# Mutating a minibinder against a Nitrospirota glutaredoxin family protein

The target is a glutaredoxin family protein from Nitrospirota: MITITFYAKDGCWFCDMVEETMNGYQEKYGLEITKIDISTDEDLYDLYRFDIPVLEFEDGTTLHGRIKKQDLLAAISRNMKG

The starting minibinder is: GLSDEEILERIEWGIEYAKVQFPSEEVDKVIEEVEKALKEGKKSKKEIQEEFHKKMKKIAKKWFEEND

Computed backbone of the complex, before any changes:
Amino acid sequence: MITITFYAKDGCWFCDMVEETMNGYQEKYGLEITKIDISTDEDLYDLYRFDIPVLEFEDGTTLHGRIKKQDLLAAISRNMKG
Amino acid sequence: GLSDEEILERIEWGIEYAKVQFPSEEVDKVIEEVEKALKEGKKSKKEIQEEFHKKMKKIAKKWFEEND
């Protein structure tokens, strides 16, 4: 089980594409995704507004912005057990 | 649903985001189409946003899957 905190907002087309990709991997890699909408919090919005999508993994790895598929898979692999 | 004002905010945010994160001729053409559609007023803002989102997501998916 790999826990990912996913910061995004409605209207972020790149965020939606990444989310769809993660949902497709969810069963294969055991992903547990917690989505946080930055538009509901002014501090989060100011912090991340053009840096989304932001993915935080349990090991402290953070991916943000123009994330490549290979970077996502590498972060997943680093957080796998076994 | 969303008000026209909320939908317009998403369109405007999406344009700025595209310029910051994905500057390219292909993206510029999509932005130009969106801005023209908004000015002409023949399509609803919801329809414009849906088309914008769909086109940009397709461009983003190609970039996401390409190796550096």

All structures and outcomes here are computed, not measured, so real binding may differ.

## E66Q

What happens when Glu66, in the binder's third helix, loses its charge? E66Q scores level with the starting design, which remains the template, the best design so far. Either residue hydrogen-bonds to target Lys68 through its backbone, which may explain why the charge matters little.

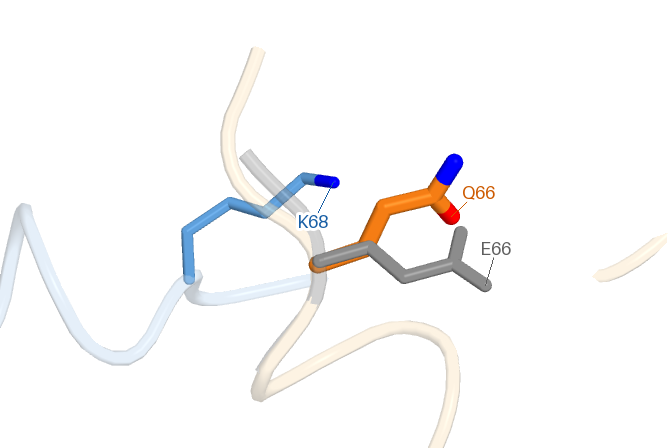
E66Q beside target Lys68, with the old side chain gray, the new one orange and the target blue. Throughout, dashed lines are the polar contacts of just the one model drawn; the text follows the consensus of the predictions, so the two can differ.

## K57I

How does a hydrophobic residue fare at binder position 57? K57I is predicted to be tolerated, leaving the template unchanged. Isoleucine gives up the salt bridge to target Glu20 but keeps touching Met17 and reaches Asp16, so added packing may offset the loss.

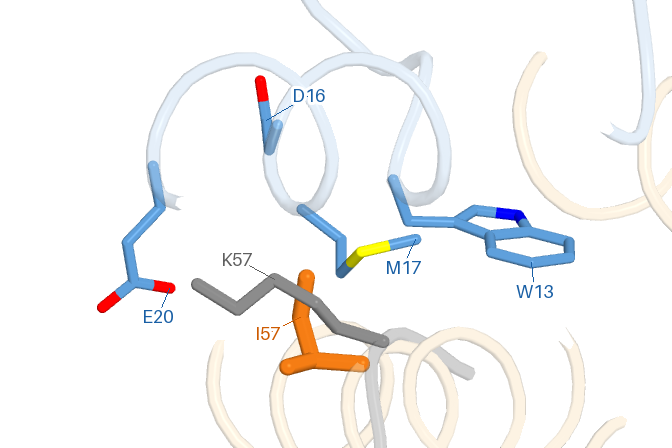
K57I with target Trp13, Asp16, Met17 and Glu20.

## W13Q

What if Trp13, in the binder's first helix, becomes glutamine? W13Q scores below the template. Tryptophan lies against target Lys9, Gly11, Cys12, Phe50 and Ile52 and hydrogen-bonds to the Arg49 backbone. Glutamine offers only a hydrogen bond to target Tyr45, apparently too little to replace a broad ring.

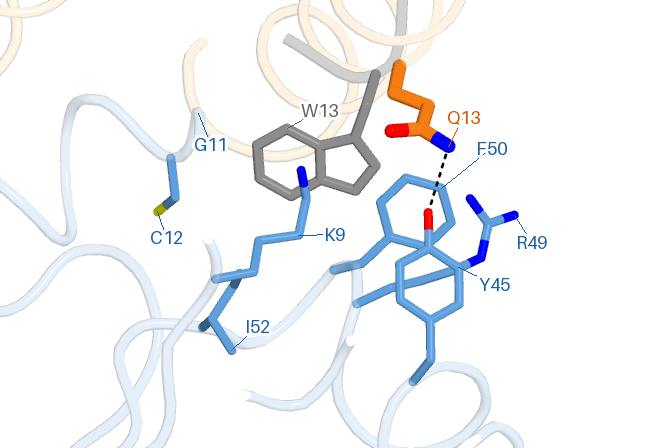
W13Q with target Lys9, Tyr45, Phe50 and Ile52.

## W13I/M56L/K61M

What comes of placing flexible or branched hydrophobic residues at binder positions 13, 56 and 61? By the model, W13I/M56L/K61M is less likely to bind. Leu56 and Met61 preserve contact with target Trp13 and Met17 respectively, whereas Ile13 reaches only target Gly11. The missing ring is the likeliest cause, though it is not isolated.

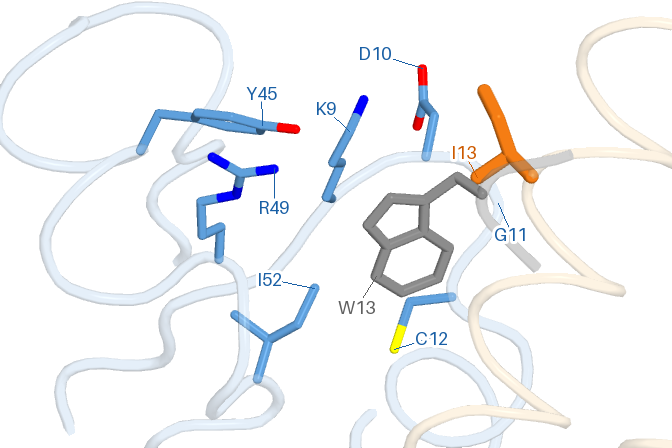
W13I with target Lys9, Gly11, Cys12 and Ile52.

## W13F

And phenylalanine at binder position 13? W13F is predicted to be advantageous and becomes the template. The smaller ring loses target Phe50 and the bond to Arg49, but retains Lys9, Gly11, Cys12 and Ile52 and adds Tyr45. It may seat the helix better, since binder Glu9 now pairs with target Lys9 and the binder's Gly14 backbone bonds to target Trp13.

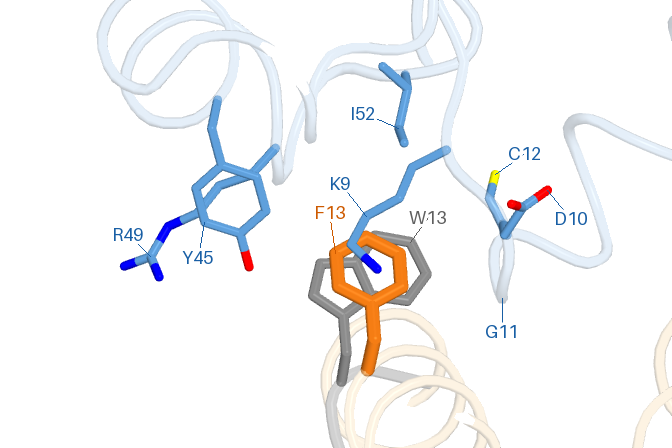
W13F with target Lys9, Cys12, Tyr45 and Ile52.

## F13E

How does a negative charge do here, next to target Lys9? F13E scores far below the template. Glutamate forms a salt bridge with that lysine, but the ring's packing disappears, along with the bonds from binder Glu9 and Gly14. Covering this patch seems to matter more than matching its charge.

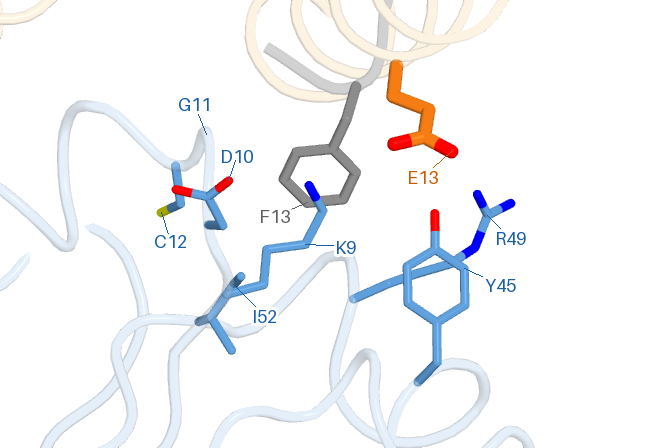
F13E with target Lys9, Asp10, Cys12 and Ile52.

## R10H/K61R

What if the binder trades arginine for histidine at position 10, and lysine for arginine at 61? R10H/K61R scores above the template and replaces it. His10 stays against target Asp10 and Gly11, without the former salt bridge. Arg61 still touches target Met17, and its longer reach adds a hydrogen bond to Thr21. Either mutation could be responsible.

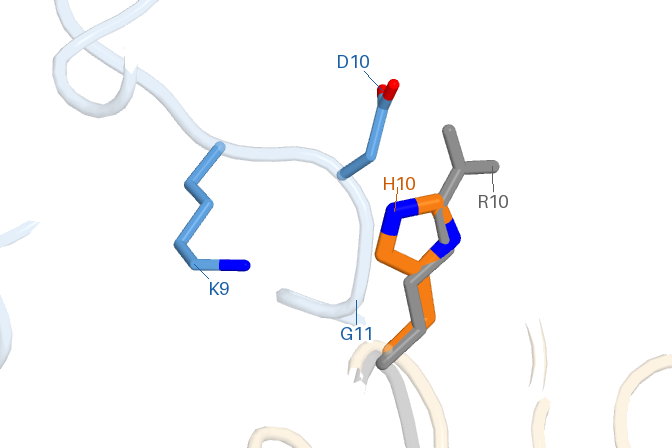
R10H with target Lys9, Asp10 and Gly11.

## A60S

What does a hydroxyl do on binder Ala60? A60S scores about the same, so alanine stays. Alanine nestles among target Trp13, Phe14 and Met17, while serine touches only Phe14. Its small size may make serine acceptable in this nonpolar spot.

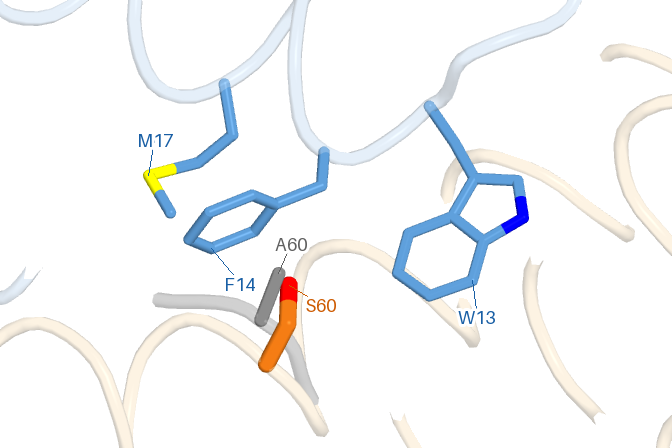
A60S with target Trp13, Phe14 and Met17.

## Q21F/E50K

How does a ring at binder position 21 combine with a charge reversal at 50? Q21F/E50K is predicted to be tolerated but is not carried forward. Phe21 exchanges a hydrogen bond to the target's Phe50 backbone for packing against Phe50 and Arg66, perhaps an even trade. Neither residue at binder position 50 steadily contacts the target.

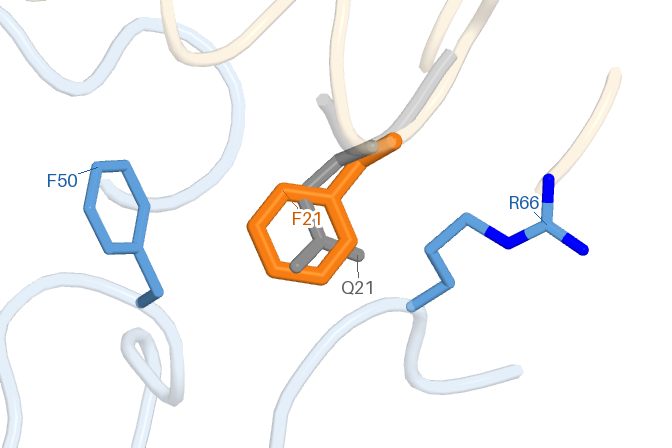
Q21F with target Phe50 and Arg66.

## F64Q

What follows when binder Phe64, late in the third helix, becomes glutamine? F64Q is predicted to be severely damaging. Phenylalanine fits among target Met17, Thr21, Ile67, Lys68, Lys69 and Leu72, with a backbone bond to Lys69. Glutamine merely bonds to the target's Ile67 backbone, probably leaving a largely hydrophobic site unfilled.

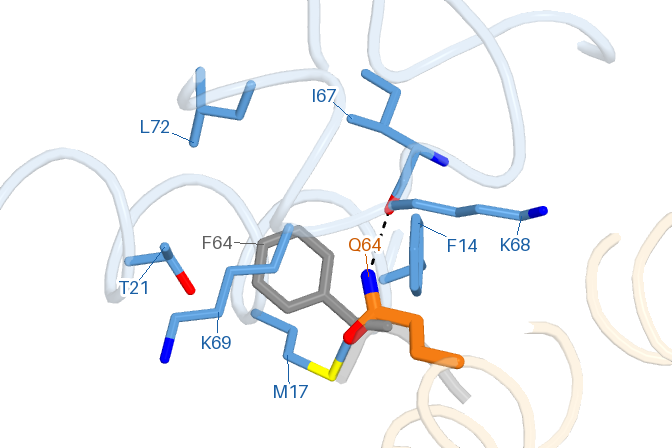
F64Q with target Met17, Thr21, Ile67, Lys69 and Leu72.

## F13V/K57E

What about valine at binder position 13 with glutamate at 57? The model makes F13V/K57E far less likely to bind. Val13 keeps target Lys9 and Gly11 but misses Cys12, Tyr45, Arg49 and Ile52. Glu57 puts a like charge beside target Glu20, where there was a salt bridge. Both plausibly contribute.

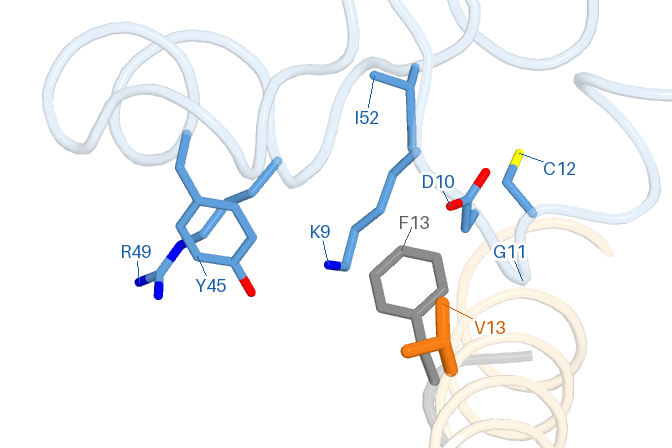
F13V with target Lys9, Gly11, Tyr45 and Ile52.

## H10S/E66W

Suppose binder position 10 shrinks while 66 grows? H10S/E66W scores below the template. Ser10 hydrogen-bonds to target Asp10 and Gly11 instead of resting against them, and Trp66 just keeps the backbone bond to target Lys68. Lost histidine packing or an unused bulky ring could explain the drop.

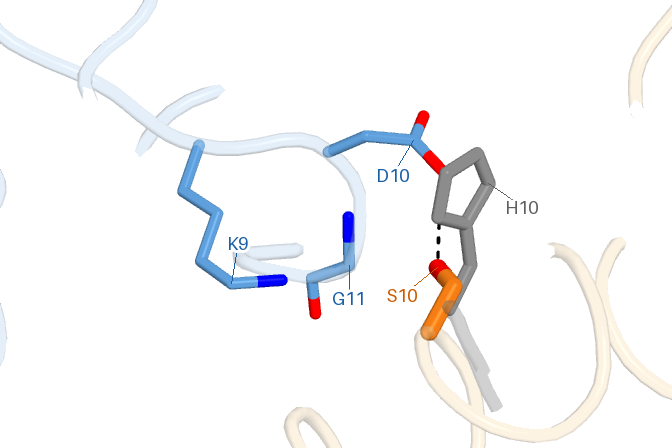
H10S with target Lys9, Asp10 and Gly11.

## F13L/V20S/F52Y

How does the binder respond to leucine at 13 and hydroxyls at 20 and 52? F13L/V20S/F52Y is predicted to be very damaging. Leu13 only grazes target Lys9, Asp10 and Gly11, and Ser20 loses valine's contact with target Phe50. Tyr52 adds a hydrogen bond to target Trp13, which seemingly cannot make up for the lost packing.

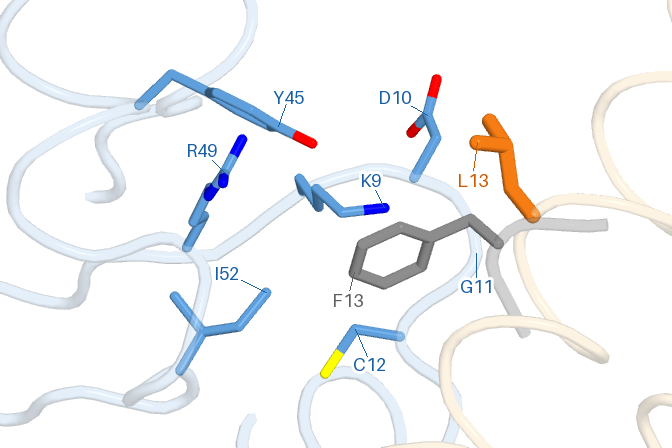
F13L with target Lys9, Asp10, Gly11 and Ile52.

## W63K

What happens if binder Trp63 turns into lysine? W63K scores on a par with the template, which stands. Packing against target Phe14, Arg66 and Lys68 vanishes, while the backbone bond to Lys68 survives. The contacts do not explain why this costs so little.

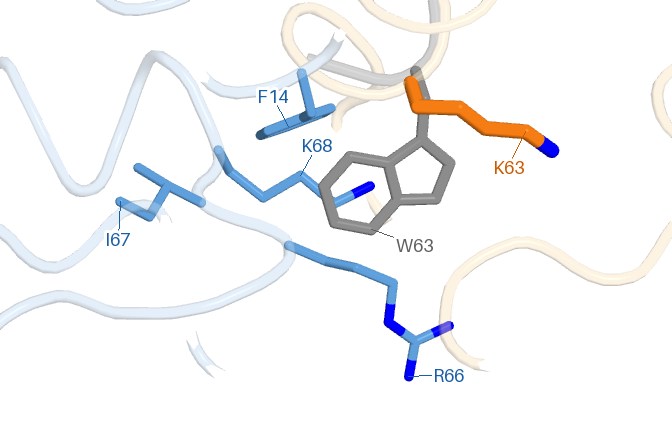
W63K with target Phe14, Arg66, Ile67 and Lys68.

## F52V/H53L/N67G

What if binder positions 52 and 53 turn aliphatic and loop residue 67 becomes glycine? F52V/H53L/N67G is less likely to bind, according to the model. Val52 no longer reaches target Trp13. Leu53 does, but loses target Gly11 and cannot make histidine's hydrogen bond to Asp16. These losses probably outweigh that of binder Asn67, which only brushes target Gln70.

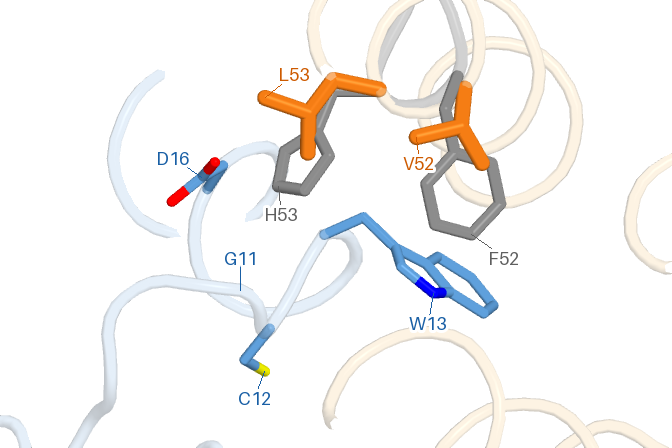
H53L and F52V with target Gly11, Cys12, Trp13 and Asp16.

## Y17L/Q21F/D68N

What results from removing a binder ring at 17, adding one at 21 and neutralizing Asp68? Y17L/Q21F/D68N scores above the template and takes its place. Leu17 keeps target Cys12 and Trp13 but lets go of Phe14 and Ile52, while Phe21 spreads over target Trp13, Phe14, Gly65 and Arg66. Asn68 swaps a salt bridge with target Lys68 for a backbone bond to Gln70.

With Tyr17 present, Q21F/E50K brings no gain, so leucine may be making room for the new ring, although no mutant isolates this.

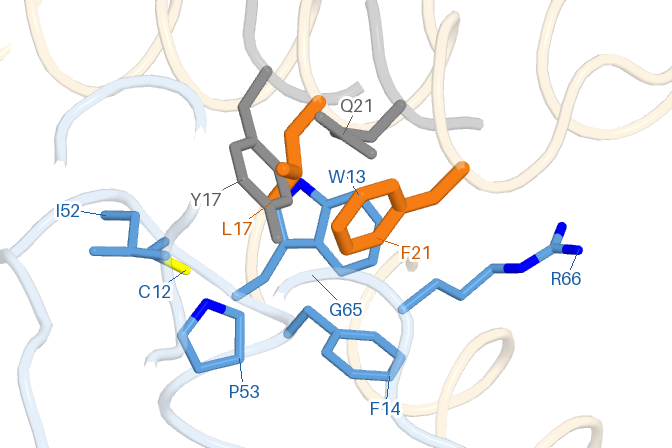
Y17L and Q21F with target Cys12, Trp13, Phe14, Gly65 and Arg66.

## H10N/L17Y/E65D

How does the binder fare with Tyr17 restored, alongside Asn10 and Asp65? H10N/L17Y/E65D is predicted to be damaging. Asn10 adds a hydrogen bond to target Lys9, and Asp65 keeps the salt bridge to target Lys69. Tyr17 regains target Phe14 and Ile52, but binder Phe21 loses target Trp13 and Phe14, suggesting that the binder's rings compete for space.

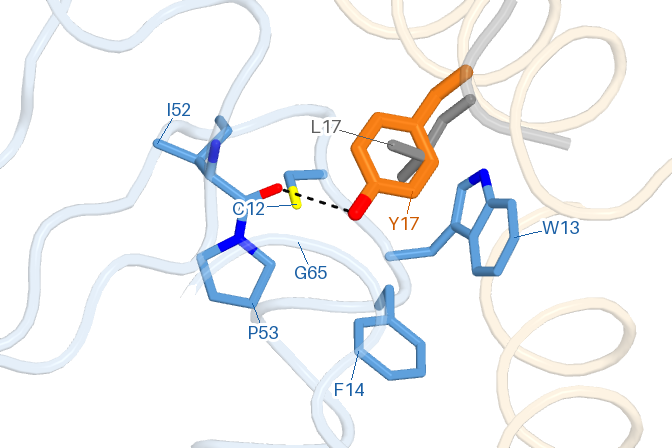
L17Y with target Cys12, Trp13, Phe14 and Ile52.

## H10R/F13I/A18I

What does Arg10 do together with isoleucines at binder positions 13 and 18? H10R/F13I/A18I scores far below the template. Arg10 recovers its salbridge to target Asp10, and Ile18 touches target Trp13 as alanine does. Ile13, however, scarcely reaches target Lys9 and loses Cys12 and Ile52. The absent ring is again the main suspect, though the other mutations may contribute.

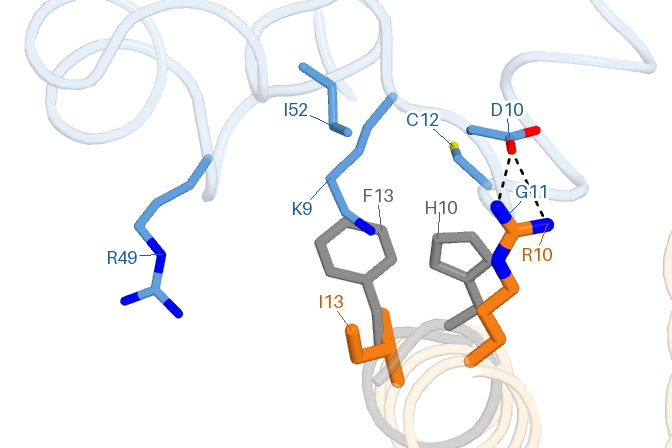
H10R and F13I with target Lys9, Asp10, Cys12 and Ile52.

## What the target wants from a binder

The best design carries R10H/W13F/Y17L/Q21F/K61R/D68N, scores far above the start and has a confidently predicted interface: GLSDEEILEHIEFGIELAKVFFPSEEVDKVIEEVEKALKEGKKSKKEIQEEFHKKMKKIARKWFEENN

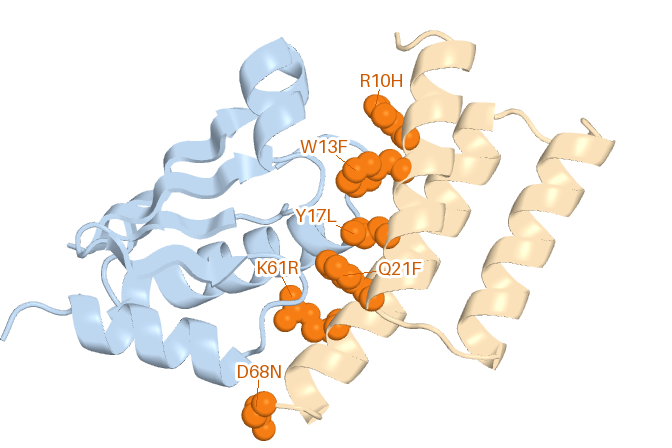
The final complex, with the target pale blue, the binder pale orange and mutated side chains as orange spheres.

The predictions favor phenylalanine at binder position 13, against target Lys9, Cys12 and Ile52, and at binder position 64, against target Met17, Thr21, Lys68 and Lys69. Polar replacements are disfavored at both. Every mutant with an aliphatic residue at 13 also scores lower, although each carries other mutations.

Around target Trp13 and Phe14, the model prefers binder Leu17 with Phe21, found together with Asn68, over rings at both 17 and 21. It also favors binder His10 and Arg61 as a pair. More tentatively, it supports keeping binder His53 bonded to target Asp16 and avoiding a negative charge at binder position 57, near target Glu20. Binder positions 60, 63 and 66 appear more forgiving, accepting serine, lysine and glutamine respectively.